Biochemist: A tryptophan on a helix stands out on the surface we are considering. The target is a DUF3253 domain-containing protein from Pseudomonadota, and the binder is a nanobody, numbered sequentially rather than by an antibody scheme.

The target sequence is: MSQESEGHAPETIEQAILDLLTRREPGRTVSPMDVARALGSDHPDDWGPLMQPVRRAAVKLMKEGRLVITRKGRPVDPDDFRGVYRLSLPSDASPDDQGAGNSASV

The starting nanobody is: EVKLVESGGGLVQPGGSLRLSCAASGFTFSDVAFGWYRQTPGKQRDLVADIQVDDSTYYGDSVKGRFTISRDNTKNTVYLQMNSLKPEDTAVYYCAAIELDIGAITYWGQGTQVTVSS

In silico complex, binder last:
Amino acid sequence: MSQESEGHAPETIEQAILDLLTRREPGRTVSPMDVARALGSDHPDDWGPLMQPVRRAAVKLMKEGRLVITRKGRPVDPDDFRGVYRLSLPSDASPDDQGAGNSASV
Amino acid sequence: EVKLVESGGGLVQPGGSLRLSCAASGFTFSDVAFGWYRQTPGKQRDLVADIQVDDSTYYGDSVKGRFTISRDNTKNTVYLQMNSLKPEDTAVYYCAAIELDIGAITYWGQGTQVTVSS
């Protein structure tokens, strides 16, 4: 069965996101445009259409606790955000904003 | 109304320099990525450079090391410094505003002609 018209399976996109997050310098965020370029090319006709699939994959991964979507360094509501965002590993994100009432150490 | 207005194009000899400007109005400049693209007749617009909200830059292979994109948020202006110009750089240059959350270039300027010829 050939599914050539869409390009990339969701699992492939998720793997690309996680691979970039893991291979970049610790503490650095990843742009969704970086992911889209890695999956496609530098040409906007190639990476542009991938931005929505990348966004969907990022939201899914965030809901699974595997990454954090941030804007201006703060985690977003994965069901309601707009504008430029970045991707980071949960260990690199500032958990203080998300879990202000969740103190793991006393 | 959103407006992107390019300027600074012209005729220049090979090896020369030009600086393009793109004045932006009608939106929150600091929340948008910008790009410079160029087009020759009969071809698609090619990426020259883009600059994200955090000033991260990206360049097309043919212009790396010769062109520099920058932005001045206080003037709502994007620049393209073009050095060591070649005849192959002859094109119409377009400024574009890029909304990354929808994966699209949402606004284009009218373009400015750059001609590199002796």
């Amino acid at each position: 069965m050939s599914q050539e018209s869409e390009g990339h399976a969701p699992e492939t996109i998720e793997q690309a996101i996680l691979d970039l997050l893991t291979r970049r310098e610790p503490g650095r965020t990843v742009s969704p445009m970086d992911v889209a370029r890695a999956l496609g090319s530098d040409h906007p006709d190639d990476w542009g259409p991938l931005m929505q699939p990348v966004r969907r994959a990022a939201v899914k991964l965030m809901k699974e606790g595997r990454l954090v979507i941030t804007r201006k360094g703060r985690p977003v509501d994965p069901d309601d955000f707009r504008g430029v965002y970045r991707l980071s590993l949960p260990s690199d994100a500032s958990p203080d904003d998300q879990g202000a009432g969740n103190s793991a150490s006393v | 109304e959103v407006k992107l207005v390019e300027s600074g194009g012209g005729l220049v000899q090979p090896g020369g320099s030009l600086r393009l400007s793109c004045a932006a109005s009608g939106f929150t400049f600091s929340d948008v990525a910008f790009g410079w693209y160029r087009q020759t007749p009969g071809k698609q617009r090619d990426l020259v450079a883009d600059i994200q909200v955090d000033d991260s830059t990206y360049y097309g292979d043919s212009v790396k090391g010769r062109f520099t994109i920058s932005r001045d948020n206080t003037k709502n202006t994007v620049y393209l410094q073009m050095n060591s110009l070649k005849p192959e750089d002859t094109a119409v240059y377009y400024c574009a505003a890029i909304e990354l959350d929808i994966g699209a270039i949402t606004y284009w300027g009218q373009g400015t002609q750059v001609t590199v010829s002796s």

What kind of evidence do we have?

Structural biologist: Each substitution's effect is inferred from a predicted interface, so structures and outcomes alike are computed, not measured.

Biochemist: The first candidate changes the binder's D to M at position 50, in CDR2, and G to S at position 103, in CDR3. How does it fare?

Structural biologist: It is predicted to bind worse, so the starting design remains the current lead. Neither can be placed reliably on the target, which leaves no contacts to explain the difference.

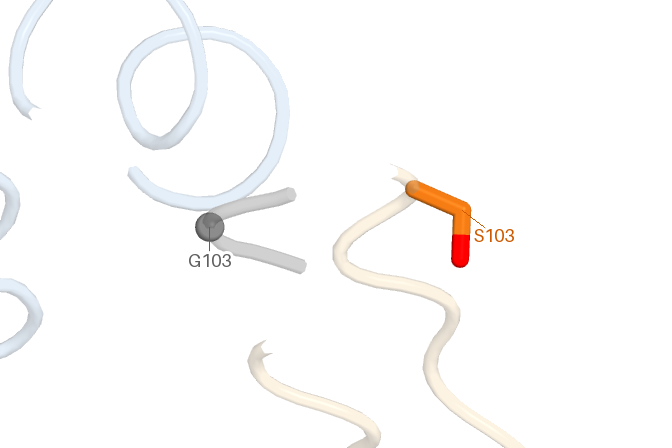
G to S at position 103, with the old binder overlaid on the new pose; old side chains are gray, new ones orange and target residues blue, though none is near enough to appear here. These views use one predicted model apiece and draw its polar contacts as dashes; only those that persist from model to model count as bonds in the text.

Biochemist: What about D to Y at position 50, Q to Y at position 52 and Y to E at position 58, all in CDR2, with D to T at position 101 in CDR3?

Structural biologist: That also underperforms in silico. Charges and aromatic rings move around, but the placement stays too uncertain to interpret, and we keep the starting design.

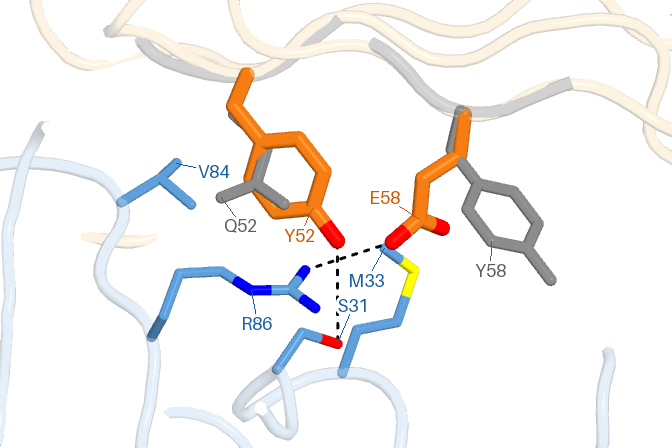
Q to Y at position 52 and Y to E at position 58, with the old binder overlaid on the new pose, beside target S31, M33, V84 and R86.

Biochemist: And I to F at position 98 with A to V at position 104, both in CDR3?

Structural biologist: This candidate is predicted to bind far better and becomes the current lead. A definite pose now emerges: binder F98 rests against target P44 and W47, the helical tryptophan, while binder V104 meets target W47, G48 and M51. An aromatic ring and a branched aliphatic side chain plausibly cover this nonpolar patch well, although their contributions cannot be separated.

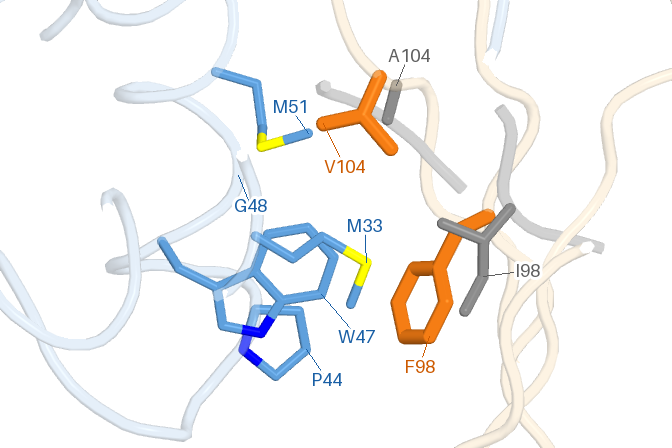
I to F at position 98 and A to V at position 104, with target M33, P44, W47, G48 and M51.

Biochemist: From there, what happens with F to L at position 98 and G to V at position 103?

Structural biologist: Predicted binding is far worse, so neither is kept. Binder L98 still reaches target P44 and W47, and position 103 merely trades a glancing touch on target M51 for one on target Q52. Nearby, binder L100 moves from target V84 to W47, binder D101 loses its salt bridge to target R82, and binder I102 leaves target R55. The cost may lie in how the whole loop sits.

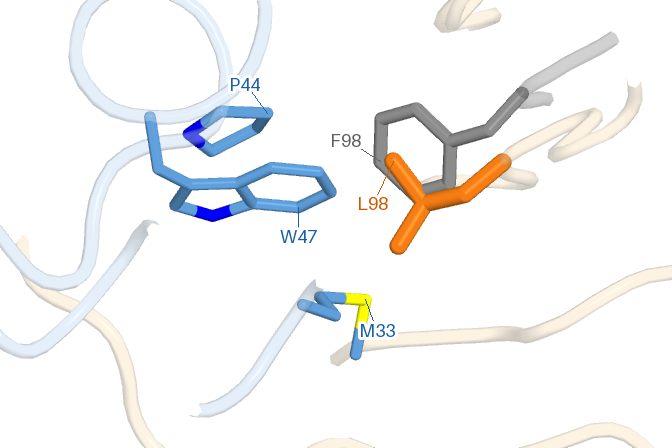
F to L at position 98, beside target M33, P44 and W47.

Biochemist: How about V to A at position 32, in CDR1, and Y to K at position 58?

Structural biologist: It outperforms the current lead in silico, and both substitutions carry forward. Position 32 makes no consistent target contact either way. Binder Y58 lies against target R37; K58 keeps that contact and adds a salt bridge to target D42. The new charge pair may outweigh having lysine near a positive arginine, though an indirect effect of binder A32 remains possible.

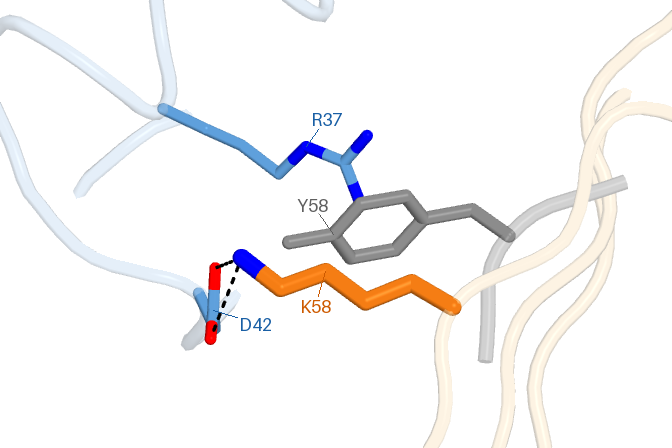
Y to K at position 58, with target R37 and D42.

Biochemist: What comes of D to N at position 54, in CDR2, and V to L at position 104?

Structural biologist: The pair is predicted to bind much worse, and the current lead stands. Binder D54 forms a salt bridge with target R86, which neutral N54 only grazes. Binder L104 retains target W47 and G48 but loses M51. Either loss could matter, and a new hydrogen bond from the binder's framework Y37 to the backbone of target D42 does not make up for them.

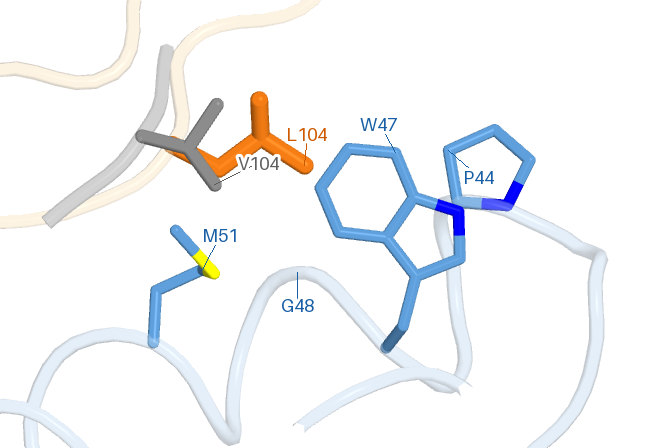
V to L at position 104, near target P44, W47, G48 and M51.

Biochemist: Suppose we take F to W at position 98 and V to G at position 104?

Structural biologist: That underperforms heavily in silico and is dropped. The larger binder W98 adds target M33 to P44 and W47, and binder Y37 again bonds to target D42. But glycine has no side chain to replace valine's, so position 104 loses target W47 and scarcely reaches G48 and M51. Binder I102 also loses target R55. A bigger ring apparently cannot replace that packing.

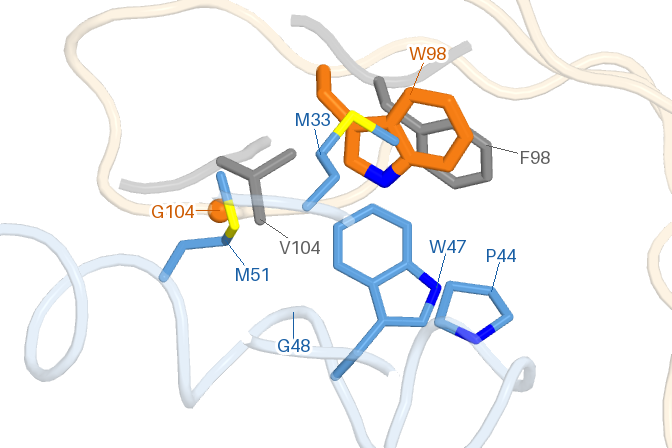
F to W at position 98 and V to G at position 104, with target M33, P44, W47, G48 and M51.

Biochemist: Next come Q to N at position 52, D to A at position 54, K to F at position 58 and F to L at position 98. What is the result?

Structural biologist: Much worse predicted binding, so the current lead stays. There, binder Q52 hydrogen-bonds to target S31 and D34 and touches M33, binder D54 and K58 form salt bridges, and binder F98 covers target P44 and W47. With all of them replaced, no dependable pose remains, and I cannot apportion the blame.

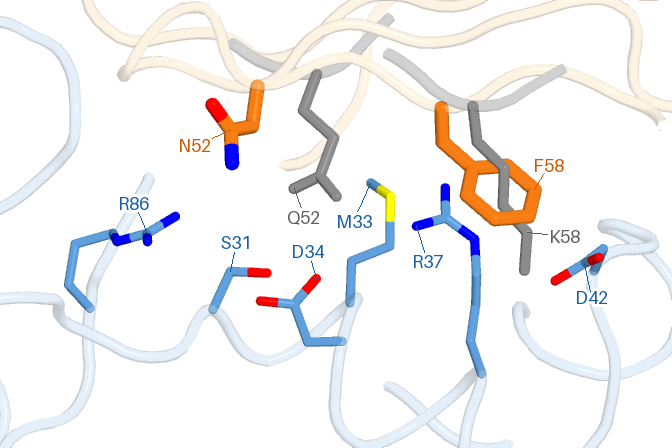
Q to N at position 52 and K to F at position 58, among target S31, M33, D34, R37, D42 and R86.

Biochemist: What do S to D at position 56, in CDR2, and G to D at position 103 do?

Structural biologist: Together they underperform in silico and are set aside. Binder S56 has no stable contact, whereas D56 forms salt bridges with target R28 and R86. Binder D103 hydrogen-bonds to target Q52, which glycine only brushes, and binder Y37 and L100 gain contacts too. However, binder I102 exchanges its packing against target Q52 and R55 for a backbone hydrogen bond to that glutamine. The added polar contacts may not repay the lost packing and the cost of stripping water from charged groups.

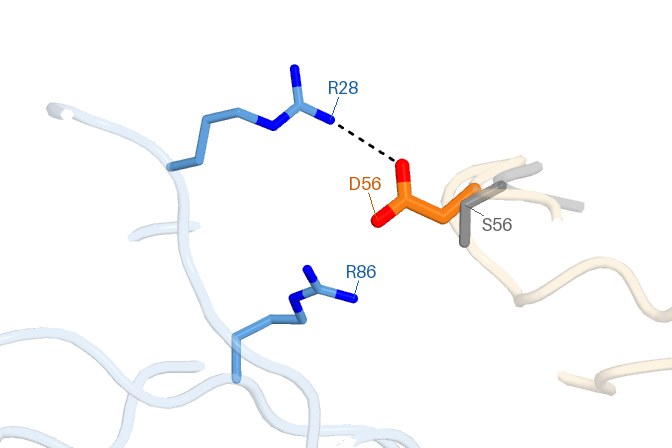
S to D at position 56, with target R28 and R86.

Biochemist: And A to L at position 33, in CDR1, with F to M at position 98?

Structural biologist: This one is predicted to bind far worse, so nothing carries forward. In the current lead, binder A33 just reaches target M33. Leucine might crowd that spot, and flexible methionine lacks the flat face F98 offers target P44 and W47. Without a reliable pose, both ideas are conjecture.

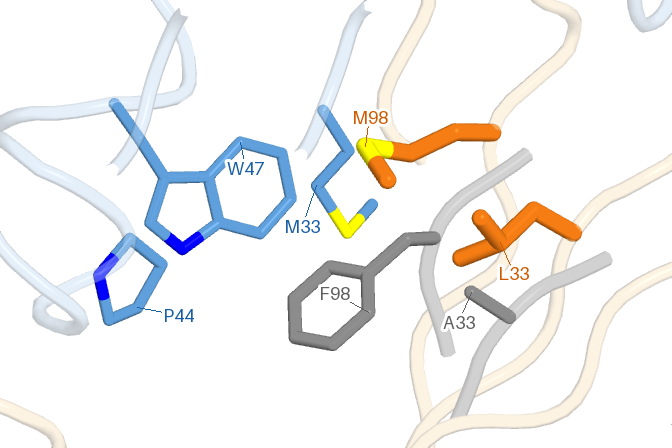
F to M at position 98 and A to L at position 33, beside target M33, P44 and W47.

Biochemist: What about F to I at position 98 and V to A at position 104, the starting residues?

Structural biologist: The reversal underperforms by a wide margin in silico, and we keep the current lead. The defined pose around target W47 disappears even with binder K58 present, which supports F98 and V104 acting jointly as an anchor.

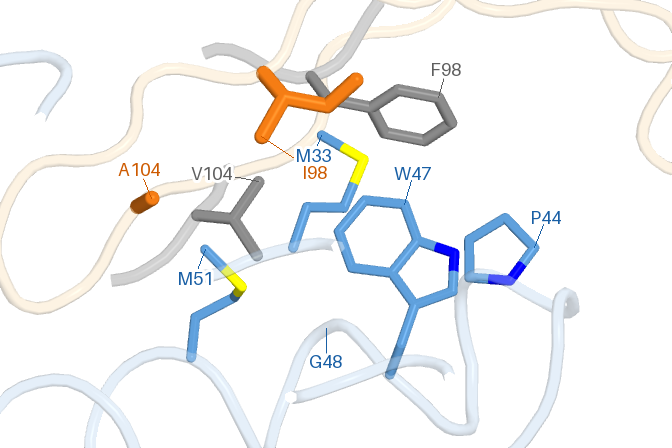
F to I at position 98 and V to A at position 104, with target M33, P44, W47, G48 and M51.

Biochemist: Consider D to S at position 31, in CDR1, with F to I at position 98, D to I at position 101 and G to S at position 103.

Structural biologist: Binding is predicted to be far worse, and the current lead holds. Binder D31 only skims target V84, as binder G103 does target M51 and Q52. Removing the F98 ring or binder D101's salt bridge to target R82 seems a likelier cause, but the candidate's placement is too uncertain to tell.

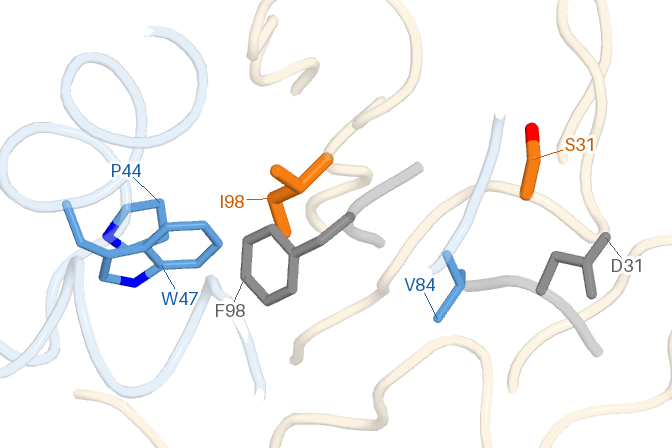
F to I at position 98 and D to S at position 31, near target P44, W47 and V84.

Biochemist: How do V to P at position 53, in CDR2, and G to P at position 103 fare?

Structural biologist: The candidate is predicted to bind better and takes over as the current lead. Binder P53 sits against target V84 just as valine does, while P103 gives up glycine's faint contacts. Elsewhere, binder Y37 bonds to the backbone of target D42, binder L100 shifts from target V84 to W47, and binder T106 meets target P44. Proline restricts the backbone, so the benefit may come from loop shape.

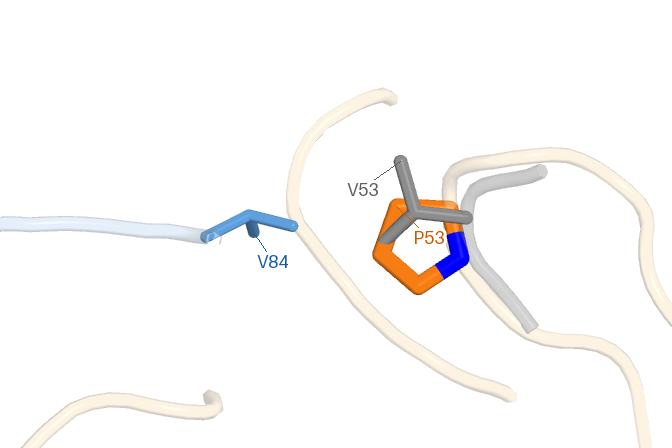
V to P at position 53, beside target V84.

Biochemist: Then D to G at position 50 and F to P at position 98?

Structural biologist: In silico it underperforms severely, and neither is retained. Glycine cannot make binder D50's salt bridge to target R37, and proline removes the aromatic ring from target P44 and W47, perhaps also bending CDR3. No trustworthy pose survives.

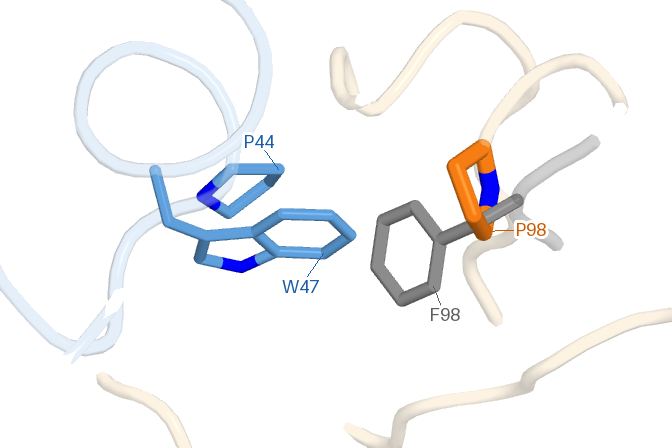
F to P at position 98, with the candidate overlaid on the earlier pose, beside target P44 and W47.

Biochemist: What follows from D to L at position 54 and P to D at position 103?

Structural biologist: Far worse predicted binding, leaving the current lead in place. Binder L54 replaces the salt bridge to target R86 with packing against V84 and R86. Binder D103 gains a hydrogen bond to target Q52 but gives up proline's rigidity. The lost charge pair or a looser loop could be responsible.

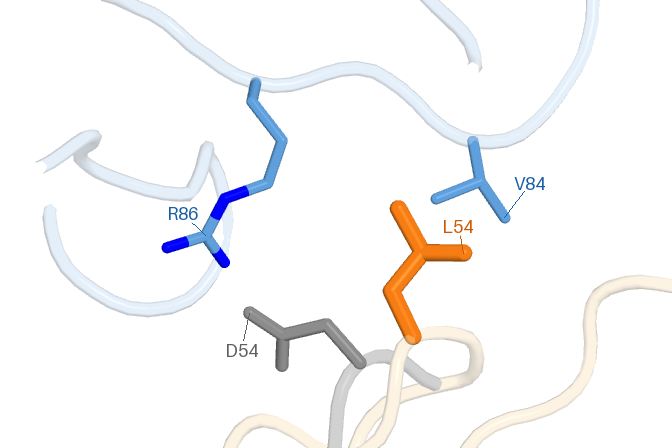
D to L at position 54, with target V84 and R86.

Biochemist: And P to M at position 53, D to Y at position 54, I to M at position 102 and V to H at position 104?

Structural biologist: That set greatly underperforms in silico and is discarded. Binder M53 keeps target V84, but Y54 lies against target R86 without a salt bridge. In CDR3, M102 keeps target Q52 but loses R55, and the more polar H104 keeps target M51 but loses W47 and G48. Those losses seem to outweigh new contacts from binder F98 to target M33 and binder D101 to the backbone of target G83.

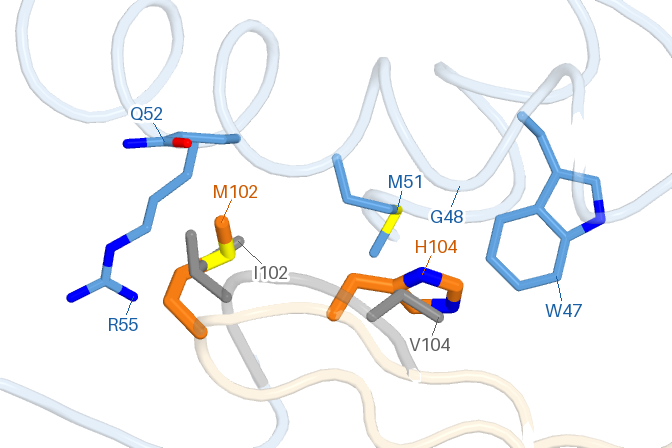
V to H at position 104 and I to M at position 102, with target W47, G48, M51, Q52 and R55.

Biochemist: What about D to T at position 50, D to L at position 54, D to G at position 55 and S to D at position 56, all in CDR2?

Structural biologist: This candidate outperforms the current lead in silico and replaces it. Binder T50 trades the salt bridge to target R37 for a hydrogen bond and adds packing against target M33. Binder L54 again covers target V84 and R86, while position 55 stays without a lasting contact. Binder D56 forms a salt bridge with target R86, which serine hardly reaches, despite lying near negative target D34. It may take over the charge pairing that position 54 gives up, which would help explain why leucine is tolerated here, though no substitution is isolated.

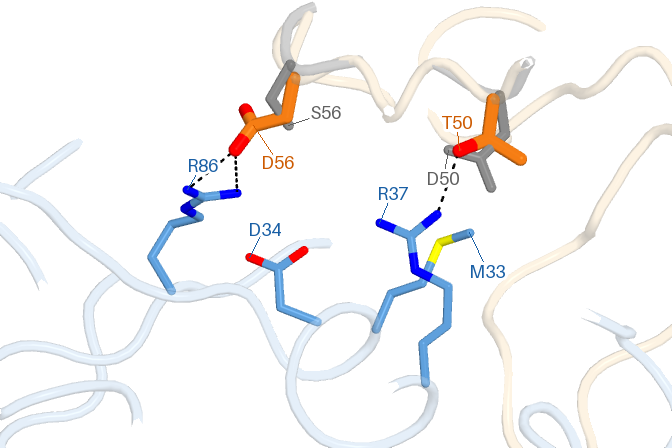
D to T at position 50 and S to D at position 56, among target M33, D34, R37 and R86.

Biochemist: Which design is best overall?

Structural biologist: That last one, which has a confidently modelled interface and is predicted to bind far better than the start.

Its sequence is: EVKLVESGGGLVQPGGSLRLSCAASGFTFSDAAFGWYRQTPGKQRDLVATIQPLGDTKYGDSVKGRFTISRDNTKNTVYLQMNSLKPEDTAVYYCAAFELDIPVITYWGQGTQVTVSS

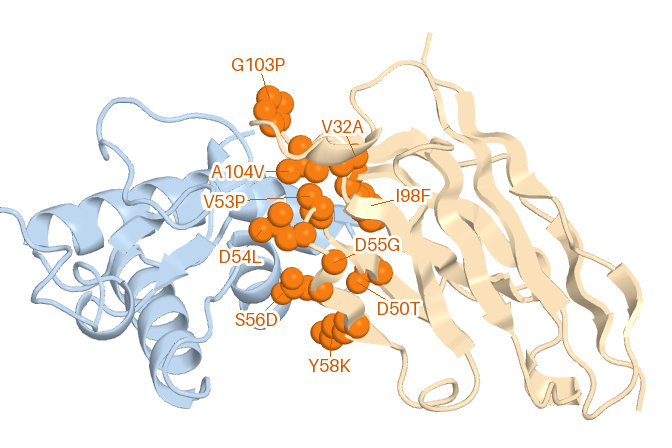
The whole final complex, with the target pale blue, the binder pale orange and side chains that differ from the start as orange spheres.

Biochemist: So what does this target want from a binder?

Structural biologist: The predictions favor nonpolar coverage around target W47 and P44, using phenylalanine at binder position 98 and a compact valine at 104, supported by binder L100, T106 and framework Y37 and W108. They also favor binder I102 lying against target Q52 and R55, and prolines at positions 53 and 103 taken together.

In CDR2, they favor hydrogen bonds from binder T50 to target R37 and from binder Q52 to target S31 and D34. Lysine at position 58 suits target D42, and target R86 appears to want an acidic partner, at binder position 54 or, with leucine there, at 56.

They argue against replacing binder F98 or V104, pulling binder I102 off target R55, or placing aspartate at position 103. Each warning comes from combined substitutions, and several of those candidates gain hydrogen bonds yet are predicted to bind worse, so a new contact needs weighing against what it displaces.